Interviewer: The target is an SMI1/KNR4 family protein from Rothia: MTKLFDVSAEEAIYIDNSESILLKLSNEFSEVNIYFPKDNIQDFKDFITEKTQYIKLGFILGYSVIWKRKNSDIYLLIGDDESTWDVCFIMNKSTMLDILNEIEGLL

The starting design is an antibody Fv: VH: QVQLVQSGAEVKKPGSSVKVSCKASGGDFGLSQISWVRQAPGQGLEYLGYIFPALEEARYNQKFKGRVTITADKSTSTAYMELSSLRSEDTAVYYCARKLLSLDPAEFLYYWGQGTMVTVSS VL: DVVMTQSPLSLPVTLGQPASISCRSSQSLQASGGENRLYWFQQRPGQSPRRLIYKASNRDSGVPDRFSGSGSGTDFTLKISRVEAEDVGVYYCMQHIQSIKTFGQGTKLEIK

Folding the sequences together gives this model.
């Protein structure tokens, strides 16, 4: 499985004082920082177990991030909504495994 | 209540394979990290690898590359570890361990099975 | 691989006295967020291991406050302020800076 991103996670406090996880997805040209509120962990669990195919979870530059499952890939959409997004990142299962492992490392 | 129950002891010949099961109860099986760790008699702990059942993806300690396979059956909440091409050095107690993804500080996050003795002798 | 080295490997202690166990890693266990991904486990005779300390210094639920962890980077210590009979067993450090974990050799704590 091709490695698309290096992943790290750390505990953080978002600007609204909410306890969050800061997910960093990076490669040699870019870094994407997502603030993931801890109160949303159940929504994340539901998405990963495919109880949902779409969630709004976390923030980039104050914008909500949309996580959308399409086939075996996961799309991160940044913009107004899933139809009018400006930026899209595509993740595979290997990236998702790395994200889960980093979150487990914080617990 | 989270519990991990492993299959019974096994005696194997060199060159054969063993498959140890680990049935989990309680919690969300799909999002648990299920790890396998072994302990040779009188020796320390050695990590074999892990799986996240929801992703059906496993990672392995490179020392065991090609010999260890970790799988999970979500319908029965059971994880499996298979070790092939057994050698006498593989004689050990094999443990499964489960780490829950939980933010509740009062909750135990790390649970271990009772262990499964695998003896490899000619 | 990250190599974890414990000392001492055998630790006889008189009841009620303190005990100290050292763990050193071959590379830093400090993650990008500053936390040290070092864990301590206890294995009592005939039992499965249990976690005592996570992220170097945090006691797991139900662990008595006589257990404490400290250290950073590559050097870590587990201390028991007053050893009790139920503390007999083997203590392991483990790293989670990599997804494939590694353990120290273990320190056998015995009452002398």
């Amino acid at each position: 499985m091709t490695k698309l991103f290096d992943v790290s996670a750390e505990e953080a406090i978002y600007i609204d004082n909410s306890e969050s996880i800061l997910l960093k997805l990076s490669n040699e040209f870019s870094e994407v920082n997502i603030y993931f509120p801890k109160d949303n962990i159940q929504d994340f669990k539901d998405f990963i177990t495919e109880k949902t195919q779409y969630i709004k979870l976390g923030f980039i530059l104050g914008y909500s991030v949309i996580w959308k499952r399409k086939n075996s890939d996961i799309y991160l959409l940044i913009g107004d909504d899933e139809s009018t997004w400006d930026v899209c990142f595509i993740m595979n299962k290997s990236t998702m495994l790395d994200i889960l492992n980093e979150i487990e490392g914080l617990l | 209540q989270v519990q991990l129950v492993q299959s019974g002891a096994e005696v194997k010949k060199p060159g054969s394979s063993v498959k140890v099961s680990c049935k989990a109860s309680g919690g969300d099986f799909g999002l648990s990290q299920i790890s396998w760790v072994r302990q040779a008699p009188g020796q320390g702990l050695e990590y074999l690898g892990y799986i996240f059942p929801a992703l059906e993806e496993a990672r392995y300690n490179q020392k065991f590359k090609g010999r260890v396979t970790i799988t999970a059956d979500k319908s029965t909440s059971t994880a499996y570890m298979e070790l092939s091409s057994l050698r006498s050095e593989d004689t050990a107690v094999y443990y499964c361990a489960r780490k829950l993804l939980s933010l509740d500080p009062a909750e135990f996050l790390y649970y271990w099975g009772q262990g499964t003795m695998v003896t490899v002798s000619s | 691989d990250v190599v974890m080295t414990q000392s001492p490997l055998s630790l006889p202690v008189t009841l009620g006295q303190p005990a100290s166990i050292s763990c050193r890693s071959s590379q830093s266990l400090q993650a990008s967020g500053g936390e040290n991904r070092l864990y301590w486990f206890q294995q009592r005779p005939g039992q499965s291991p249990r976690r005592l300390i996570y992220k170097a210094s945090n006691r797991d639920s139900g662990v008595p406050d006589r257990f404490s962890g400290s250290g950073s980077g590559t050097d870590f210590t587990l201390k028991i302020s007053r050893v009790e009979a139920e503390d007999v067993g083997v203590y392991y450090c483990m790293q989670h800076i990599q997804s494939i974990k590694t353990f120290g050799q273990g320190t056998k704590l015995e009452i002398k």

How does it sit?

Designer: The heavy chain covers a largely hydrophobic helical surface around target Ile48, Leu97 and Leu100, while the light chain meets Glu10, Glu11 and the target's C-terminal end. H: and L: mark the binder's chains, unprefixed residues are the target's, and numbering is sequential along each chain. All structures and binding changes here are computed, with none confirmed by measurement.

Interviewer: Each round is compared with the parent sequence, the best design so far. Does H:F52D improve binding?

Designer: No, predicted binding declines sharply. In CDR-H2, H:Phe52 rests against Leu97, Leu100 and Glu104. The aspartate variant cannot be placed reliably, but putting a charge beside those leucines is probably costly.

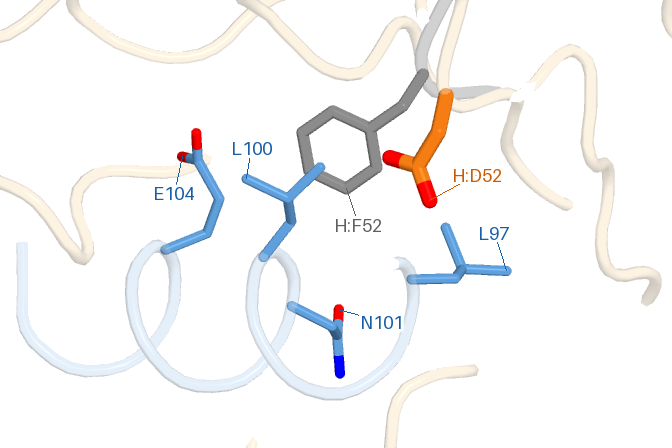
H:F52D laid onto the parent's pose, with the old side chain gray, the new one orange, and target Leu97, Leu100, Asn101 and Glu104 blue. Only one of the repeated predictions is pictured each time, with dashes for its possible hydrogen bonds; the text follows the consensus of the predictions, so the two can differ.

Interviewer: Does H:L103F weaken or strengthen the grip?

Designer: It strengthens the modelled grip greatly and is carried forward. In CDR-H3, leucine touches Lys38 and Ile41. Phenylalanine also reaches Ile21, Ile103 and Leu107, suggesting that the ring fills hydrophobic space the leucine leaves open.

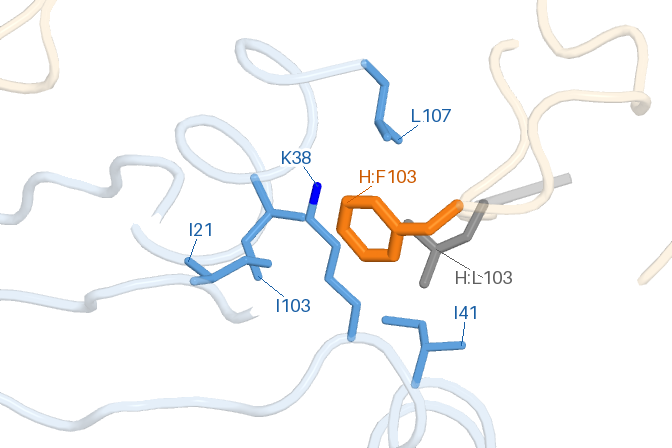
H:L103F with target Ile21, Lys38, Ile41, Ile103 and Leu107.

Interviewer: Gain, loss or no change from L:S32A?

Designer: Essentially no predicted change, so the parent sequence stays. This CDR-L1 serine hydrogen-bonds to Glu10, which alanine only grazes. The bond seems to add little, perhaps because water can replace it.

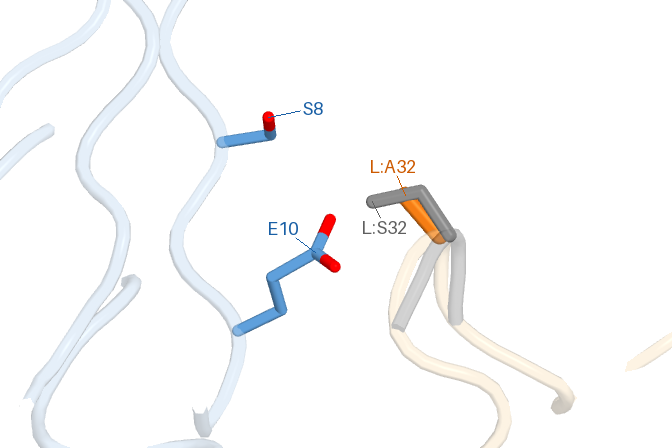
L:S32A with target Ser8 and Glu10.

Interviewer: Does the H:Q33F version bind better?

Designer: Yes, predicted binding improves, and the edit is kept. In the parent sequence, this CDR-H1 glutamine lies against Glu104. Phenylalanine spans Leu100, Asn101 and Glu104, plausibly giving the helix a broader nonpolar cover, although some CDR-H3 contacts drop away.

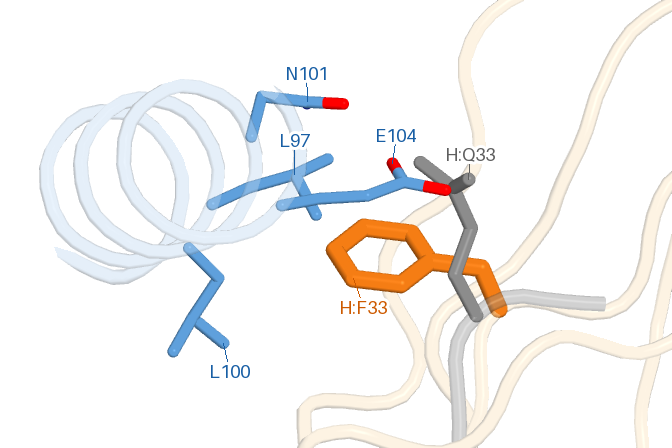
H:Q33F with target Leu97, Leu100, Asn101 and Glu104.

Interviewer: Do H:E57A and H:F108R together loosen or tighten the hold?

Designer: They tighten it in the prediction, and both are retained. In CDR-H2, alanine keeps the glutamate's contacts with Lys93 and Leu97 but loses Met1. In CDR-H3, arginine touches Leu107 as phenylalanine does, while bringing a like charge near Lys38. Removing a charge beside Leu97 may help, but neither edit can be credited alone.

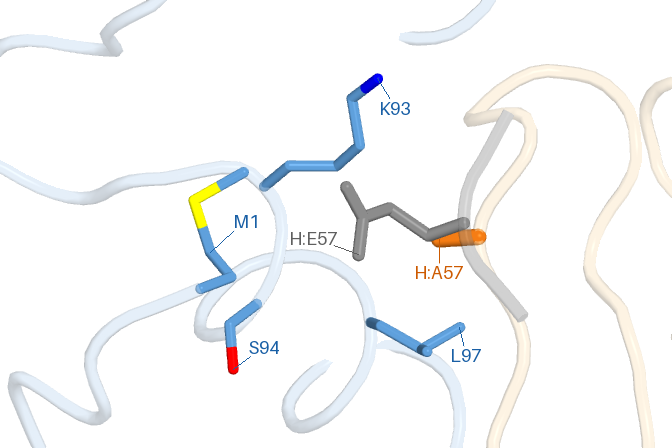
H:E57A with target Met1, Lys93, Ser94 and Leu97.

Interviewer: Gain, loss or no change from L:H96Y with L:K101L?

Designer: No appreciable change is predicted, and neither is kept. In CDR-L3, tyrosine, like histidine, hydrogen-bonds to Asn101 and touches Glu104 and Gly105, though the bond to Asn101's backbone goes. Leucine gives up L:Lys101's salt bridge to Glu104. New heavy-chain contacts with Ile48 may offset those losses.

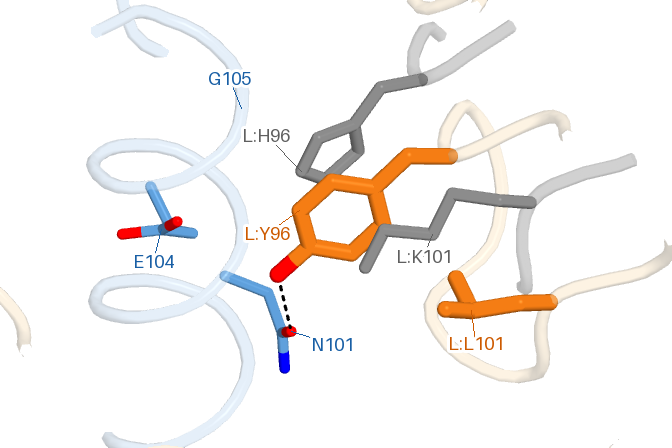
L:H96Y and L:K101L with target Asn101, Glu104 and Gly105.

Interviewer: Does L:E35I improve on the parent sequence?

Designer: No, computed binding falls steeply. The CDR-L1 glutamate leans on Leu106, whereas isoleucine only brushes Gly105 and Leu106. Elsewhere, H:Leu101 loses its Ile41 contact and its backbone hydrogen bond to Lys45. The binder may settle differently, but the contacts do not clearly explain so large a drop.

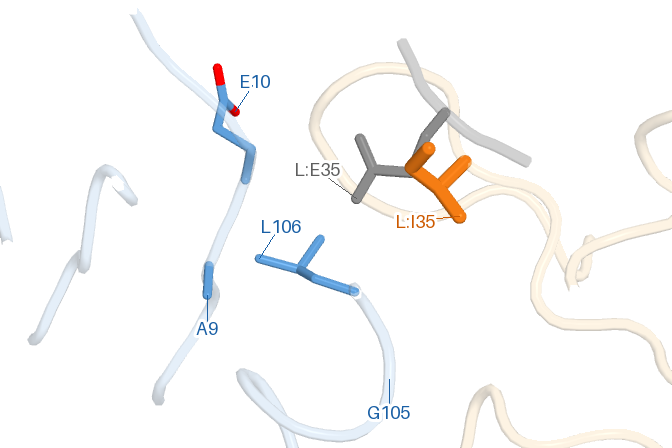
L:E35I with target Ala9, Glu10, Gly105 and Leu106.

Interviewer: Is the grip weaker or stronger with H:F52Y and H:R59H?

Designer: Much weaker, as modelled. Tyrosine keeps the phenylalanine's contact with Leu100. Also in CDR-H2, H:Arg59 hydrogen-bonds to Ser94, lies along Leu97 and forms a salt bridge with Asp98, while the shorter histidine scarcely reaches Leu97. That lost network is a plausible cause, though this round cannot separate the edits.

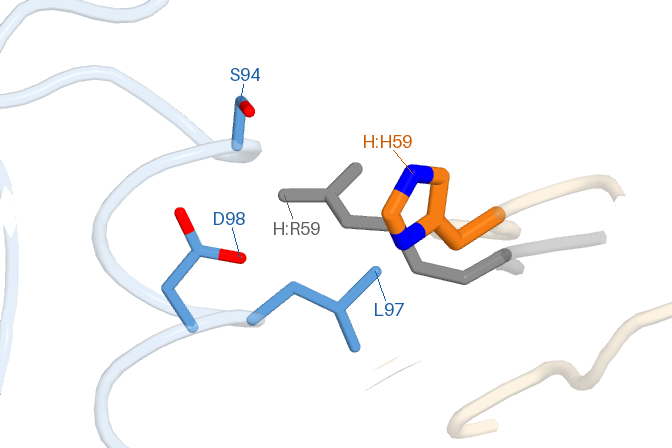
H:R59H with target Ser94, Leu97 and Asp98.

Interviewer: Gain, loss or no change from H:L55F?

Designer: A large predicted loss. This CDR-H2 leucine nestles against Met96, Leu97 and Leu100. Phenylalanine preserves the backbone hydrogen bond to Lys93 but trades Leu97 for Ile48. Both side chains are hydrophobic, so the ring's size or shape is the likely problem.

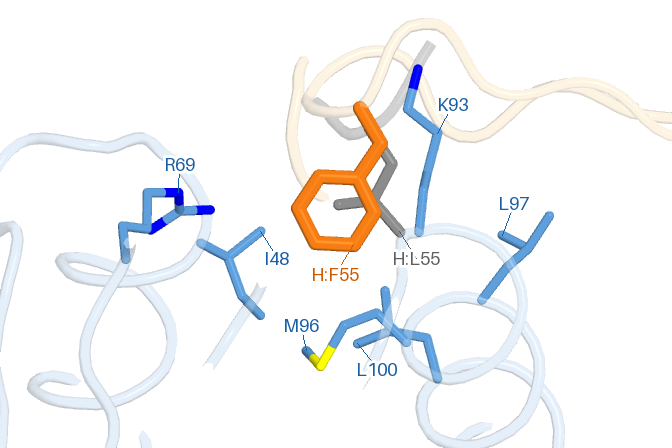
H:L55F with target Ile48, Lys93, Met96, Leu97 and Leu100.

Interviewer: Is binding any better with H:R59F?

Designer: No, it is predicted to decline. Phenylalanine finds no lasting contact with the target and cannot replace arginine's bonds to Ser94 and Asp98. H:Tyr50 also loses its hold on Asn101. As a lone edit, this is more direct evidence that arginine suits the site.

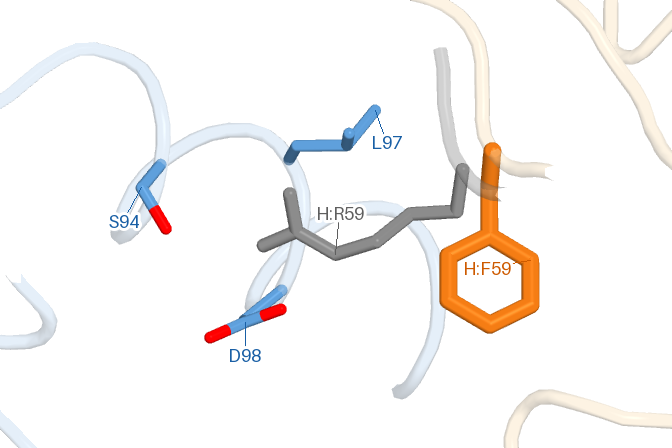
H:R59F with target Ser94, Leu97 and Asp98.

Interviewer: Does H:A57K weaken or strengthen the grip?

Designer: It weakens the computed grip severely. Alanine touches Lys93 and Leu97, whereas lysine meets Ser94 and Leu97, and H:Leu55's backbone bond to Lys93 disappears. A long, positive side chain may crowd or repel Lys93.

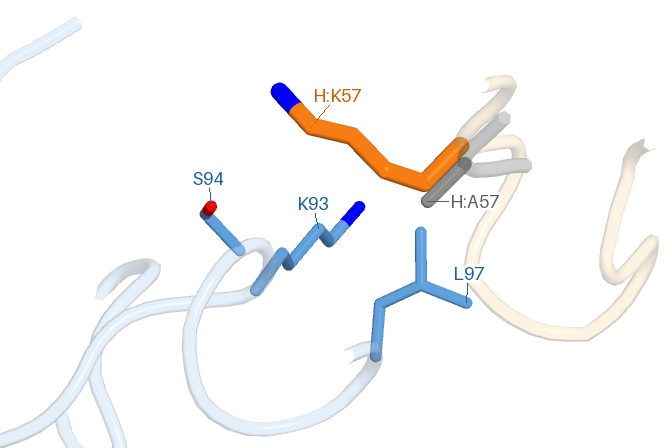
H:A57K with target Lys93, Ser94 and Leu97.

Interviewer: Gain, loss or no change from H:F52W?

Designer: A heavy loss in the prediction. Phenylalanine now touches just Leu100, and tryptophan adds Leu97, Glu104 and a hydrogen bond to Asn101. However, H:Phe33 loses Leu100, H:Tyr50 loses Leu97, and H:Arg59 loses its bond to Ser94's backbone. The larger ring seems to make its contacts at its neighbors' expense.

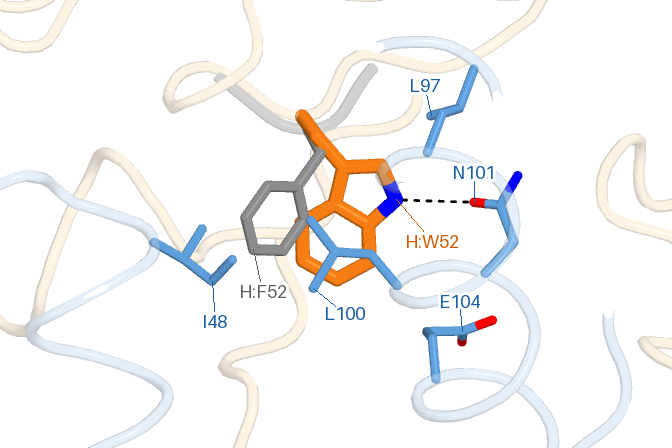
H:F52W with target Ile48, Leu97, Leu100, Asn101 and Glu104.

Interviewer: Does L:A31T improve binding?

Designer: Yes, predicted binding improves, and it joins the parent sequence. The CDR-L1 alanine has no consistent target contact, while threonine touches Glu10 and hydrogen-bonds to it. A hydroxyl suits that acidic partner, though nearby shifts may contribute: L:Glu35 leaves Leu106 and bonds to Glu11's backbone.

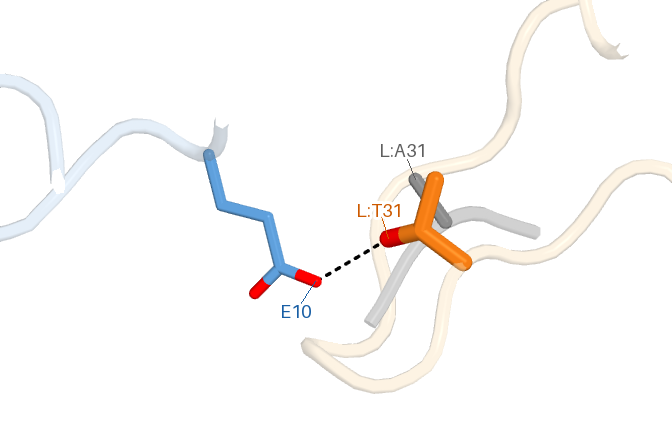
L:A31T with target Glu10.

Interviewer: Does H:L55I loosen or tighten the hold?

Designer: Neither, the modelled hold is essentially unchanged, so leucine stays. Isoleucine keeps the contacts with Met96, Leu97 and Leu100 and the backbone bond to Lys93. The site appears to accept another aliphatic side chain of the same size.

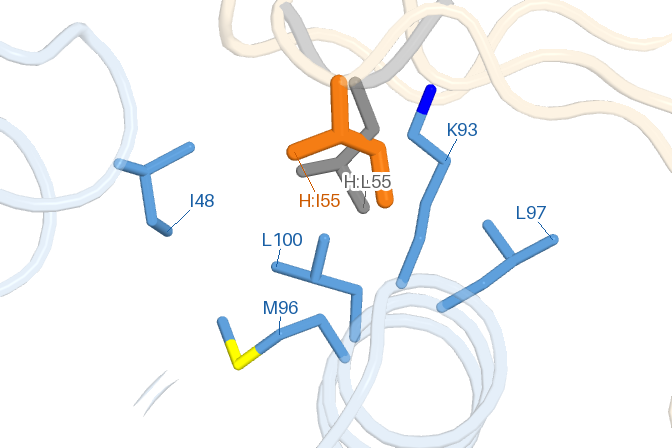
H:L55I with target Ile48, Lys93, Met96, Leu97 and Leu100.

Interviewer: Which design ranks highest overall?

Designer: The one carrying H:Q33F, H:E57A, H:L103F, H:F108R and L:A31T. It has a confidently modelled interface and is predicted to bind far better than the start: VH: QVQLVQSGAEVKKPGSSVKVSCKASGGDFGLSFISWVRQAPGQGLEYLGYIFPALEAARYNQKFKGRVTITADKSTSTAYMELSSLRSEDTAVYYCARKLLSFDPAERLYYWGQGTMVTVSS VL: DVVMTQSPLSLPVTLGQPASISCRSSQSLQTSGGENRLYWFQQRPGQSPRRLIYKASNRDSGVPDRFSGSGSGTDFTLKISRVEAEDVGVYYCMQHIQSIKTFGQGTKLEIK

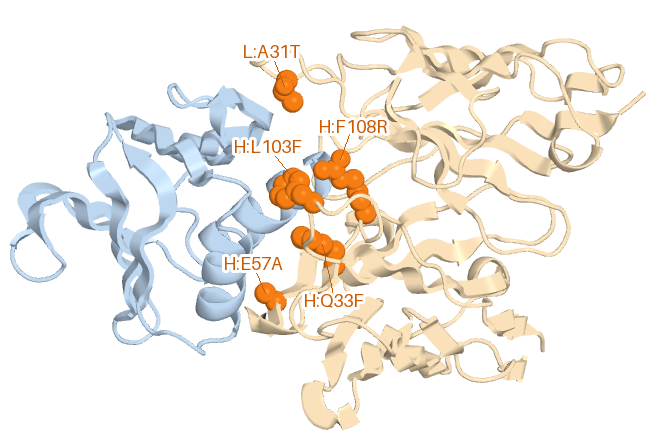
The whole final complex, with the target pale blue, the binder pale orange, and side chains that differ from the start as orange spheres.

Interviewer: What does this target want from a binder?

Designer: The predictions favor closely fitted hydrophobic side chains: H:Phe33 and H:Phe52 over Leu100, leucine or isoleucine at H:55 beside Met96 and Leu97, and H:Phe103 reaching Ile21 and Leu107. Around these, they favor H:Arg59 for Ser94 and Asp98, threonine at L:31 for Glu10, and glutamate over isoleucine at L:35. A small alanine suits H:57, although its advantage over glutamate is seen only together with H:Arg108. L:32 tolerates alanine, and L:96 and L:101 tolerate their paired swap.

They disfavor aspartate or tryptophan at H:52, phenylalanine at H:55, lysine at H:57 and giving up H:Arg59. Extra bulk appears to pay only where it fills open space without disturbing neighboring contacts.